How does an antibody grip a surface that mixes exposed leucines with acidic side chains? The leucines favor burial, while the carboxylates give up their water reluctantly unless offered polar partners. That is the problem posed by a helix and its neighboring loops on an archaeal KEOPS complex subunit.

Target sequence: MISLARGMRVRCRLELEYPDKKLAELVYKSVKVDDDGFISSSLKENVLVAEMEAESPSSLLHTLDDYLSCISVAEKVNNVRSKR

Starting antibody Fv: VH: QVQLVESGGGVVRPGRSLRLSCAASGFTLSKYEMNWVRQAPGKGLEWVAYIGPFGILKYYRDSVKGRFTISRDDSKNTLYLQMNSLRTEDTAVYYCARAKTVRKSPAQNLGFMDVWGLGTTVTVSS VL: DIVMTQSPLSLSVTPGEPASISCRSSQSLLLSGGLSRLDWYLQKPGHSPQLLIYLASSRASGVPDRFSGSGSGTEYTLKISRVEAEDVGVYYCMQGLDLPYTFGQGTKLEIK

A model of the two together, with the target as the first chain:
């Protein structure tokens, strides 16, 4: 899910809900996140929250596609599936 | 030499299906965003579909959403467009296009269609 | 959807003379650093489109110096300083800022 938030930047916030906190932690640890302006992620109990920013919707596509690909691999390896 | 070659076009009746292929040579498809763009006879260019470099994100123009599916098989270096429930207004030459990405900053990941295929013709008529 | 409007839609030019094509967008295409997500394509008769200009003013590889792009915000211009016979075709502007990506109607360039 992509939502636009304020100003001259486009922001995407993903909330990935897992069956429990342990599974959310496994996926989180399996995905490397670089917070130098690309992706910021954190855990809230059983929910992995990731935020990304770009100057336009099209500028976000590559980064988002890459992140979701990494999430998909991590879920497959840990035999889990998010509900978002 | 970098090249994209489409195939799979033809003449079909409304309601039928076609699958277009776009074979890449001279480069590996896996690093690139890819698009399909079409051109109806005597008309201008119209973007149809997008697929991300990792194949997760896919976007479609509204008039084809639910009927067309873009996909990629990077092991075969090939892009696909599955076209179901074809309509007469889908009649066009279909081009696949590679988007080269230039990163100007963390917030500016900019793609532009630098290589286009030769095109394949789809005619949907009664 | 961002609407792209080209003018003129048809242009007939004597070889060696300049040509100018305008493109207007319904929304600003401007990014930081003076960049704009506006590309120009040429489709020669019987051929697929080819990239001429990206980011409003950058020439694609192999594109002659006689082609130049300019503009910012909502208004953009492609100029050909001296038209040659091989420049015949249809020129399209395209915005790459937001999906769906959208093209102008095209400008057909012909030689007198």
């Amino acid at each position: 899910m992509i939502s636009l938030a304020r100003g001259m930047r486009v922001r995407c916030r993903l909330e990935l809900e897992y069956p429990d906190k342990k599974l959310a932690e496994l996926v989180y640890k399996s995905v490397k996140v670089d917070d130098d302006g690309f992706i910021s992620s954190s855990l809230k109990e059983n929910v992995l929250v990731a935020e990304m920013e770009a100057e336009s919707p099209s500028s976000l596509l590559h980064t988002l596609d890459d992140y979701l690909s990494c999430i998909s691999v991590a879920e497959k390896v840990n035999n889990v599936r998010s509900k978002r | 030499q970098v090249q994209l070659v489409e195939s799979g076009g033809g003449v079909v009746r409304p309601g039928r299906s076609l699958r277009l292929s776009c074979a890449a040579s001279g480069f590996t498809l896996s690093k690139y965003e890819m698009n399909w763009v079409r051109q109806a006879p005597g008309k201008g260019l119209e973007w149809v579909a997008y697929i991300g470099p990792f194949g997760i994100l896919k976007y479609y123009r509204d008039s084809v959403k639910g009927r067309f599916t873009i996909s990629r098989d990077d092991s075969k270096n090939t892009l696909y467009l599955q076209m179901n429930s074809l309509r007469t207004e889908d009649t066009a030459v279909y081009y696949c296009a590679r988007a080269k990405t230039v990163r100007k900053s963390p917030a500016q990941n900019l793609g532009f269609m630098d290589v286009w295929g030769l095109g394949t013709t789809v005619t949907v008529s009664s | 959807d961002i609407v792209m409007t080209q003018s003129p839609l048809s242009l007939s030019v004597t070889p060696g003379e300049p040509a100018s094509i305008s493109c207007r967008s319904s929304q600003s295409l401007l990014l930081s650093g003076g960049l704009s997500r506006l590309d120009w394509y040429l489709q020669k008769p019987g051929h697929s489109p080819q990239l001429l200009i990206y980011l409003a003013s950058s020439r694609a590889s192999g594109v002659p110096d006689r082609f130049s792009g300019s503009g910012s915000g909502t208004e953009y211009t492609l100029k050909i300083s001296r038209v040659e016979a091989e420049d015949v075709g249809v020129y399209y502007c395209m915005q790459g800022l937001d999906l769906p990506y959208t093209f102008g109607q095209g400008t057909k360039l012909e030689i007198k």

All structures and outcomes here are computed predictions, and real binding may differ. Numbering runs sequentially along each chain, not by an antibody scheme. Antibody residues are marked heavy or light, and unmarked residues belong to the target. Each round compares a variant with the running best, initially the starting design.

Heavy F54, in CDR-H2, rests against D65, D66 and S69 on the helix, and its backbone hydrogen-bonds to D65. Is heavy F54V likely to strengthen binding? No, it is probably neutral, and the start stays. Valine touches L68 and S69 but loses the backbone bond, perhaps an even trade.

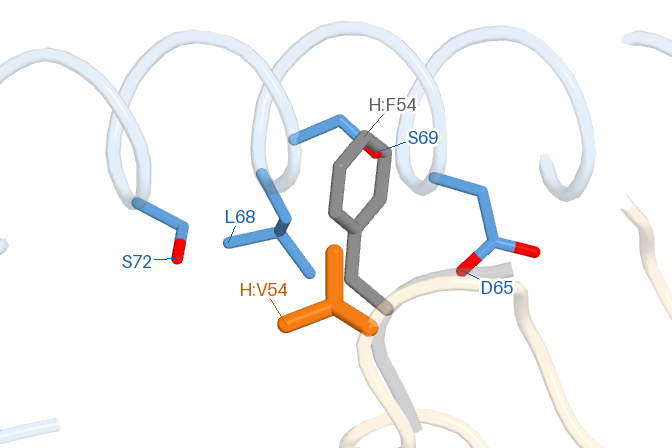
Heavy F54V near D65, L68 and S69, with the old side chain gray, the new one orange and target residues blue. These views use one predicted model apiece and draw its polar contacts as dashes; the description keeps to bonds found in a majority of the models.

Heavy P53 touches H62 and D65, heavy L57 covers L61, L64 and D65, heavy Y59 meets L61, and light L97 holds S56 and S58. What happens to binding with heavy P53H/L57H/Y59F plus light L97S? It likely drops sharply. No reliable pose emerges to explain why, though polar histidine may suit the leucine patch poorly.

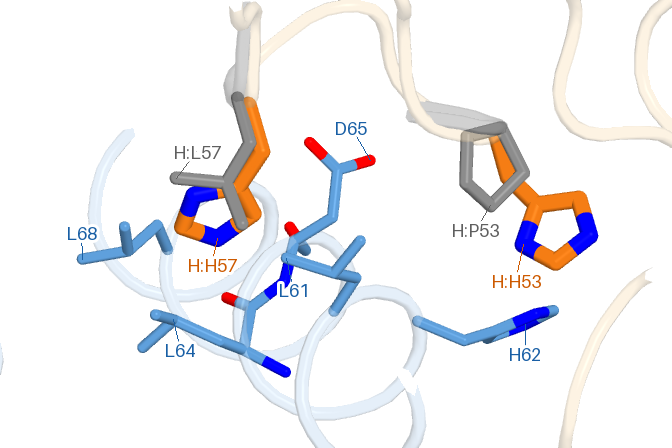
Heavy L57H and P53H near L61, H62, L64 and D65.

Heavy A107, in CDR-H3, sits against A54 and pairs backbone to backbone with E55. I need a binder at least as good as the running best: does heavy A107P clear that bar? No, it is predicted to fall far short. The complex cannot be placed confidently, but proline lacks an amide hydrogen and restricts the backbone, which could spoil that pairing.

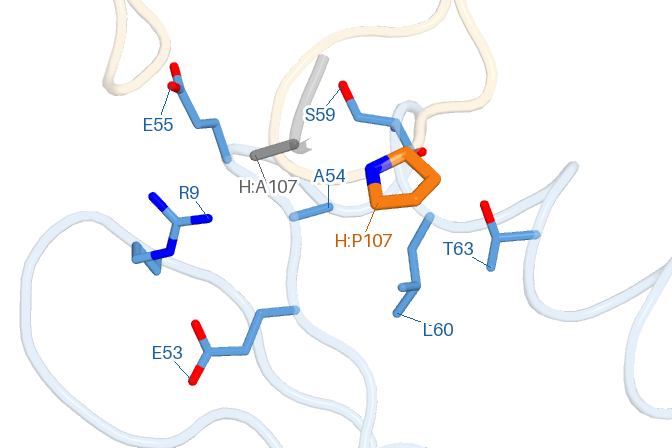
Heavy A107P near A54, E55 and S59.

Light R37, in CDR-L1, grazes S58, while light L97, in CDR-L3, touches S56 and binds S58 through its backbone. Can I order light R37E/L97W without worrying about losing binding? Yes, predicted binding improves greatly, making this the running best. Glutamate hydrogen-bonds to S56 and S58, and tryptophan spreads over E55, S56 and P57 while keeping the backbone bonds. A carboxylate plausibly suits these hydroxyls at the helix's start, and a broad ring covers more surface, but their contributions cannot be separated here.

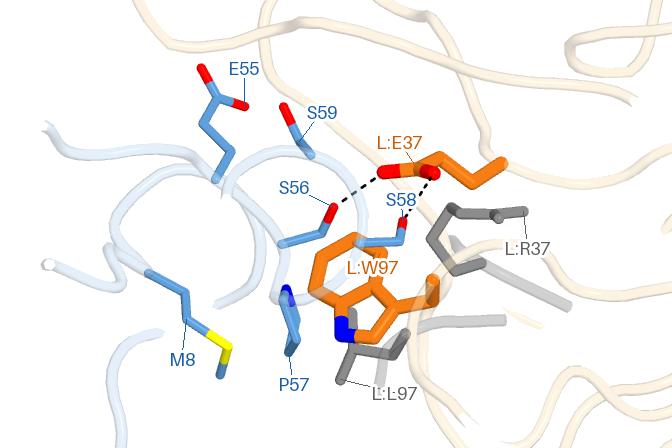
Light R37E/L97W near E55, S56, P57 and S58.

The backbone of heavy G111 hydrogen-bonds to H62, and light Y101 brushes S58 and H62. Is heavy G111E plus light Y101P likely to strengthen binding? No, it probably weakens it greatly. Glutamate bonds to H62, but proline makes no lasting contact, and the bonds from heavy A107 to S59 and light E37 to S56 disappear. Either substitution may distort the neighboring loops.

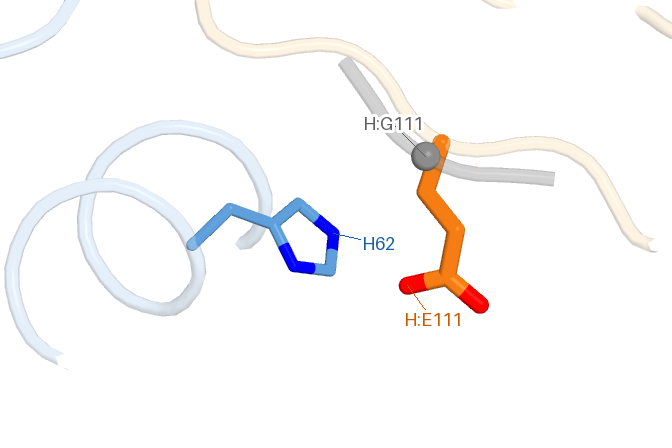
Heavy G111E beside H62.

Heavy L110 lightly touches S59 and H62, while light S32 hydrogen-bonds to E55 through backbone and side chain. What happens to binding with heavy L110Q plus light S32R? It likely goes far down. Without a dependable pose the cause is uncertain, although arginine may be too long to replace serine beside E55, despite its attractive charge.

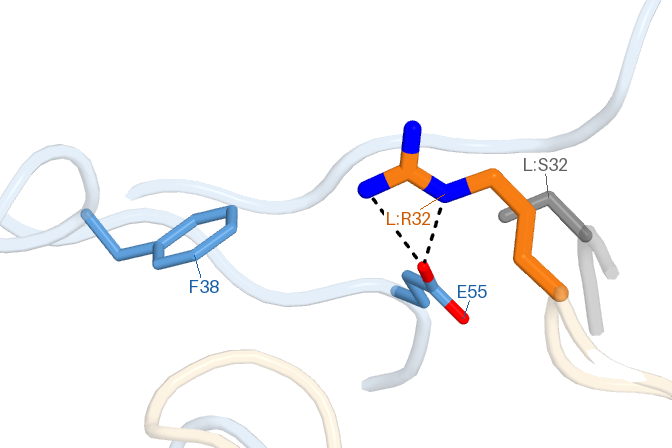
Light S32R with F38 and E55.

Heavy R103 lies against F38 and hydrogen-bonds to T63, while light S32 holds E55. Does heavy R103L plus light S32Y at least match the running best? No, it is predicted to fall far short. Leucine loses both of arginine's contacts. Tyrosine touches A5 and E55 and keeps the backbone bond, but loses the side-chain one. The added bulk apparently cannot repay the missing polar interactions.

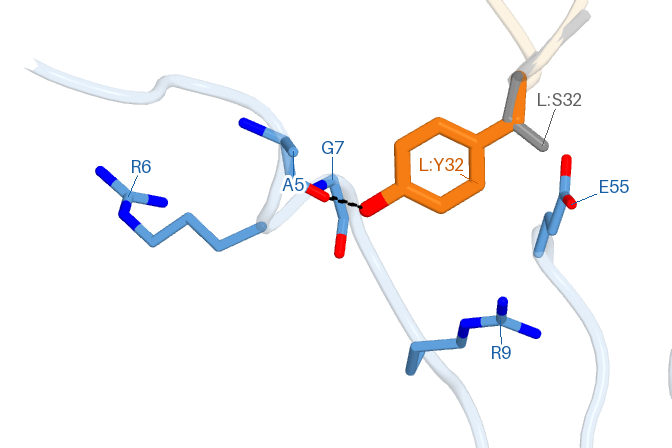
Light S32Y near A5 and E55.

Light G96 binds S58 through its backbone, and light W97 covers E55, S56 and P57. Can I order light G96Y/W97L without risking binding? No, binding likely drops. The backbone bonds to S58 survive, but leucine gives up E55 and P57, and tyrosine adds no contact. This suggests the tryptophan ring matters, though replacing glycine could also hurt.

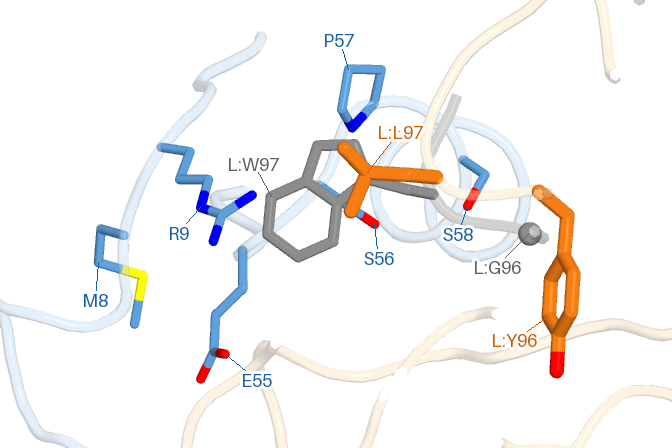
Light G96Y/W97L near E55, S56, P57 and S58.

Heavy G111 still offers its backbone to H62, with light Y101 skimming S58 and H62. Is heavy G111Q plus light Y101A likely to strengthen binding? No, it probably weakens it severely. Glutamine bonds to H62, alanine has no stable contact, and the same neighboring bonds to S59 and S56 vanish. Since glutamine is neutral, crowding or lost tyrosine support seems a better explanation than charge alone.

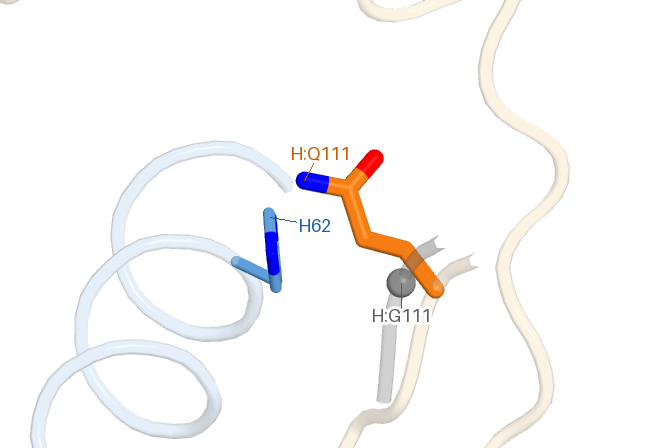
Heavy G111Q beside H62.

In the running best, heavy F54 now lies against S69, S72 and V73. What happens to binding with heavy F54V here? It likely goes up, and this becomes the running best. Valine again settles on L68 and S69. This time there is no bond to D65 to surrender, which may let the compact hydrophobic contact pay off.

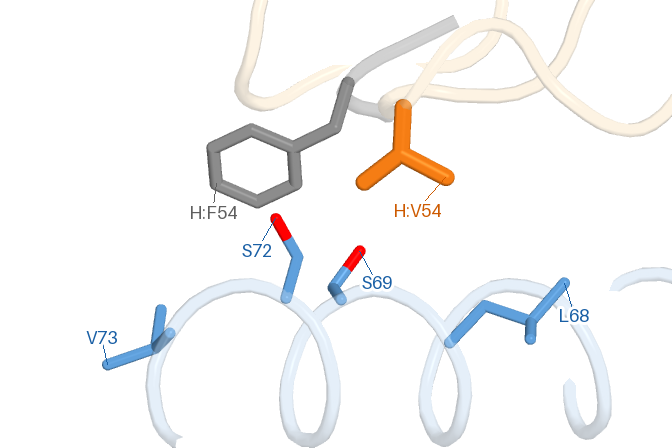
Heavy F54V near L68, S69, S72 and V73.

Heavy P53 touches D65, heavy T101 touches H62, heavy K104 has no regular partner, and heavy Q108 hydrogen-bonds to E55. Does heavy P53K/T101P/K104R/Q108N meet the bar set by the running best? Yes, it is predicted to match it, but is not carried forward. Lysine gains a salt bridge to D66 and a backbone bond to D65. Meanwhile proline leaves H62, the new arginine stays unengaged, and asparagine touches E55 without bonding. Gains and losses may cancel.

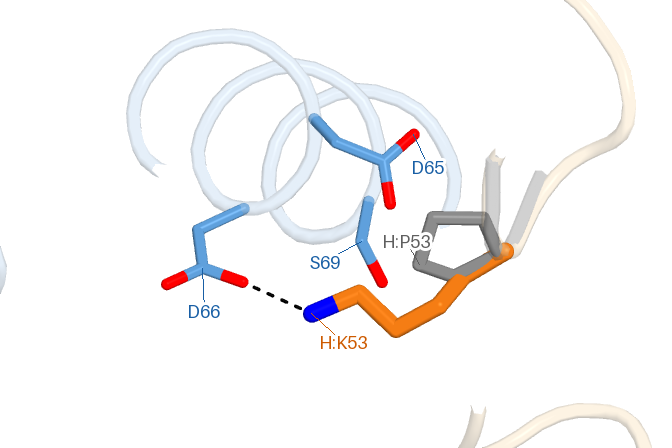
Heavy P53K near D65, D66 and S69.

Heavy Y50 contacts L61 and hydrogen-bonds to D65, while light L31 leans on E55. Can I safely order heavy Y50W plus light L31I? No, binding likely drops steeply. Both positions still touch their partners, but the D65 bond goes. Heavy V54 also loses L68, heavy L57 loses L61 and light W97 loses E55, so the larger ring may be wedging the interface apart.

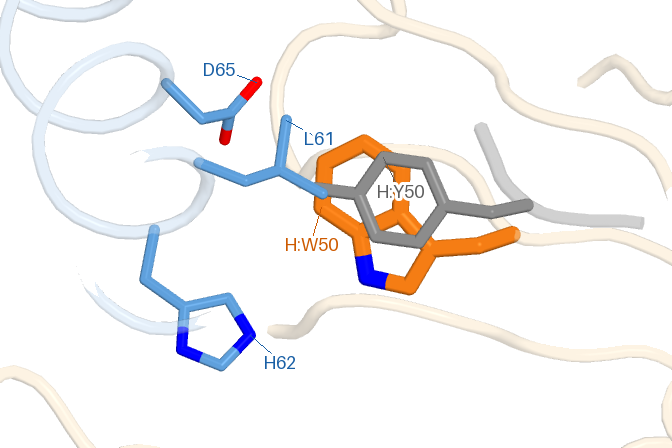
Heavy Y50W near L61, H62 and D65.

Heavy P53 meets D65, heavy L57 spans L61, L64 and L68, heavy Y59 touches L61, and light D98 touches P57. Is heavy P53K/L57I/Y59I plus light D98V likely to strengthen binding? Yes, likely, and it becomes the running best. Lysine again engages D65 and D66, the isoleucines cover the leucine patch, and valine stays on P57. Charge pairing beside hydrophobic packing plausibly helps, though no single substitution can take the credit.

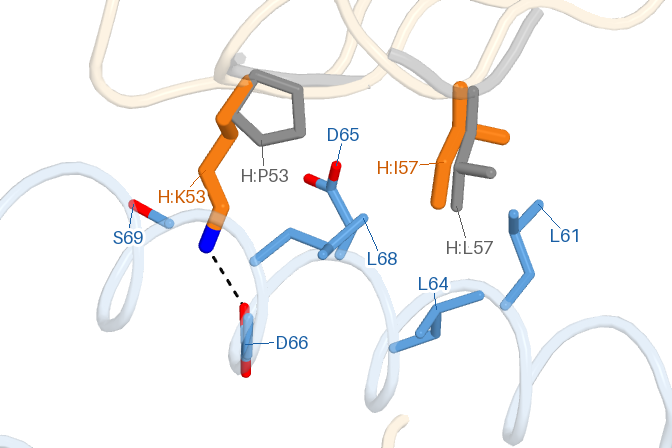
Heavy P53K/L57I near L61, L64, D65, D66 and L68.

Heavy I56 rests on L68. What happens to binding in the heavy I56G variant? It likely stays put, and isoleucine is kept. Glycine loses the contact, perhaps cheaply because heavy V54 and heavy I57 also cover L68, and heavy K53 gains a salt bridge to D65.

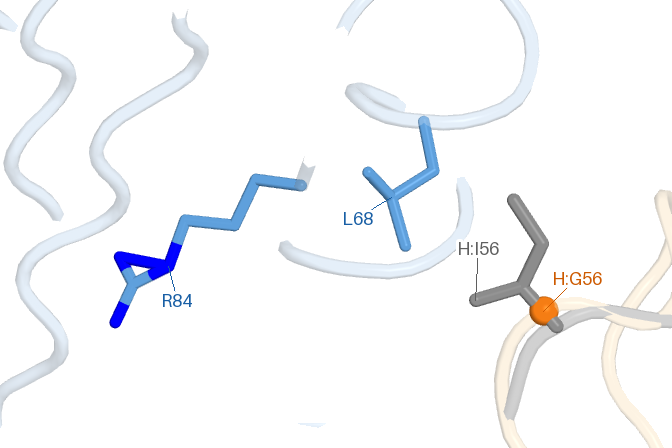
Heavy I56G with L68 and R84.

Light V98 sits against P57. If I need to at least equal the running best, does light V98D qualify? Yes, it is predicted to match it, though valine stays. Aspartate also touches P57, while nearby bonds to S58 rearrange. Valine was therefore probably not the main source of the earlier gain.

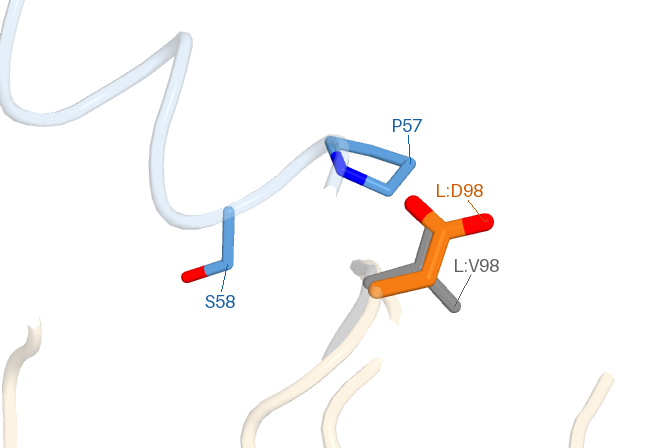
Light V98D near P57 and S58.

Light Y101 makes only glancing contact with S58 and H62. Can I order light Y101L without worrying about losing binding? Yes, predicted binding holds steady, and the running best is unchanged. Leucine makes no persistent contact, so the ring seems dispensable. That casts suspicion on the heavy G111 substitutions in the earlier pairs, although leucine may provide support that proline and alanine cannot.

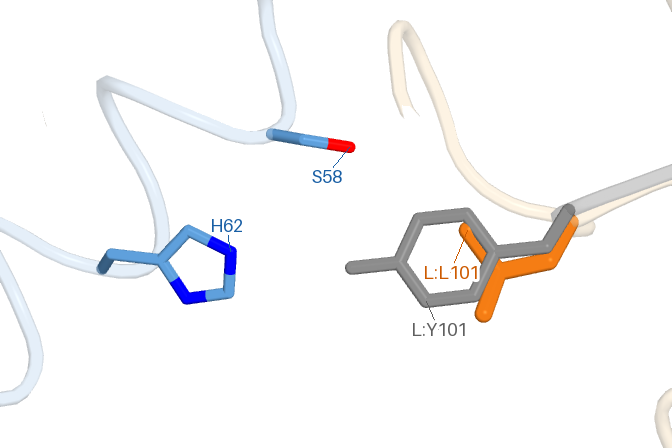
Light Y101L near S58 and H62.

The overall best carries heavy P53K/F54V/L57I/Y59I and light R37E/L97W/D98V. It has a confidently modelled interface and is predicted to bind far better than the start.

Its sequence: VH: QVQLVESGGGVVRPGRSLRLSCAASGFTLSKYEMNWVRQAPGKGLEWVAYIGKVGIIKIYRDSVKGRFTISRDDSKNTLYLQMNSLRTEDTAVYYCARAKTVRKSPAQNLGFMDVWGLGTTVTVSS VL: DIVMTQSPLSLSVTPGEPASISCRSSQSLLLSGGLSELDWYLQKPGHSPQLLIYLASSRASGVPDRFSGSGSGTEYTLKISRVEAEDVGVYYCMQGWVLPYTFGQGTKLEIK

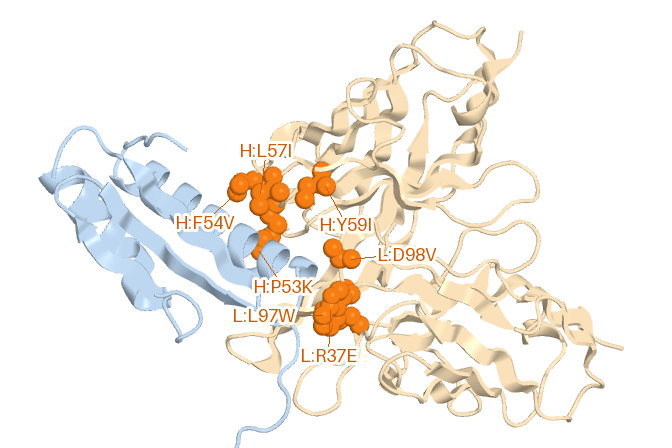
The whole final complex, with the target pale blue, the binder pale orange and side chains that differ from the start as orange spheres.

What does this target want? Along the helix, the predictions favor branched hydrophobic side chains at heavy 54, 57 and 59 over L61, L64 and L68, accompanied by lysine at heavy 53 facing D66. Where the helix begins, they favor light E37 bonding to the serines together with light W97 covering the adjoining loop. They also favor keeping heavy A107 and light S32 on E55, heavy R103 on F38 and T63, and heavy Y50 on L61.

Heavy 56, light 98 and light 101 appear more forgiving. The predictions argue against proline at heavy 107 and, less directly because those substitutions came in groups, against histidine on the leucine patch or extra bulk at heavy 50, heavy 111 and light 32.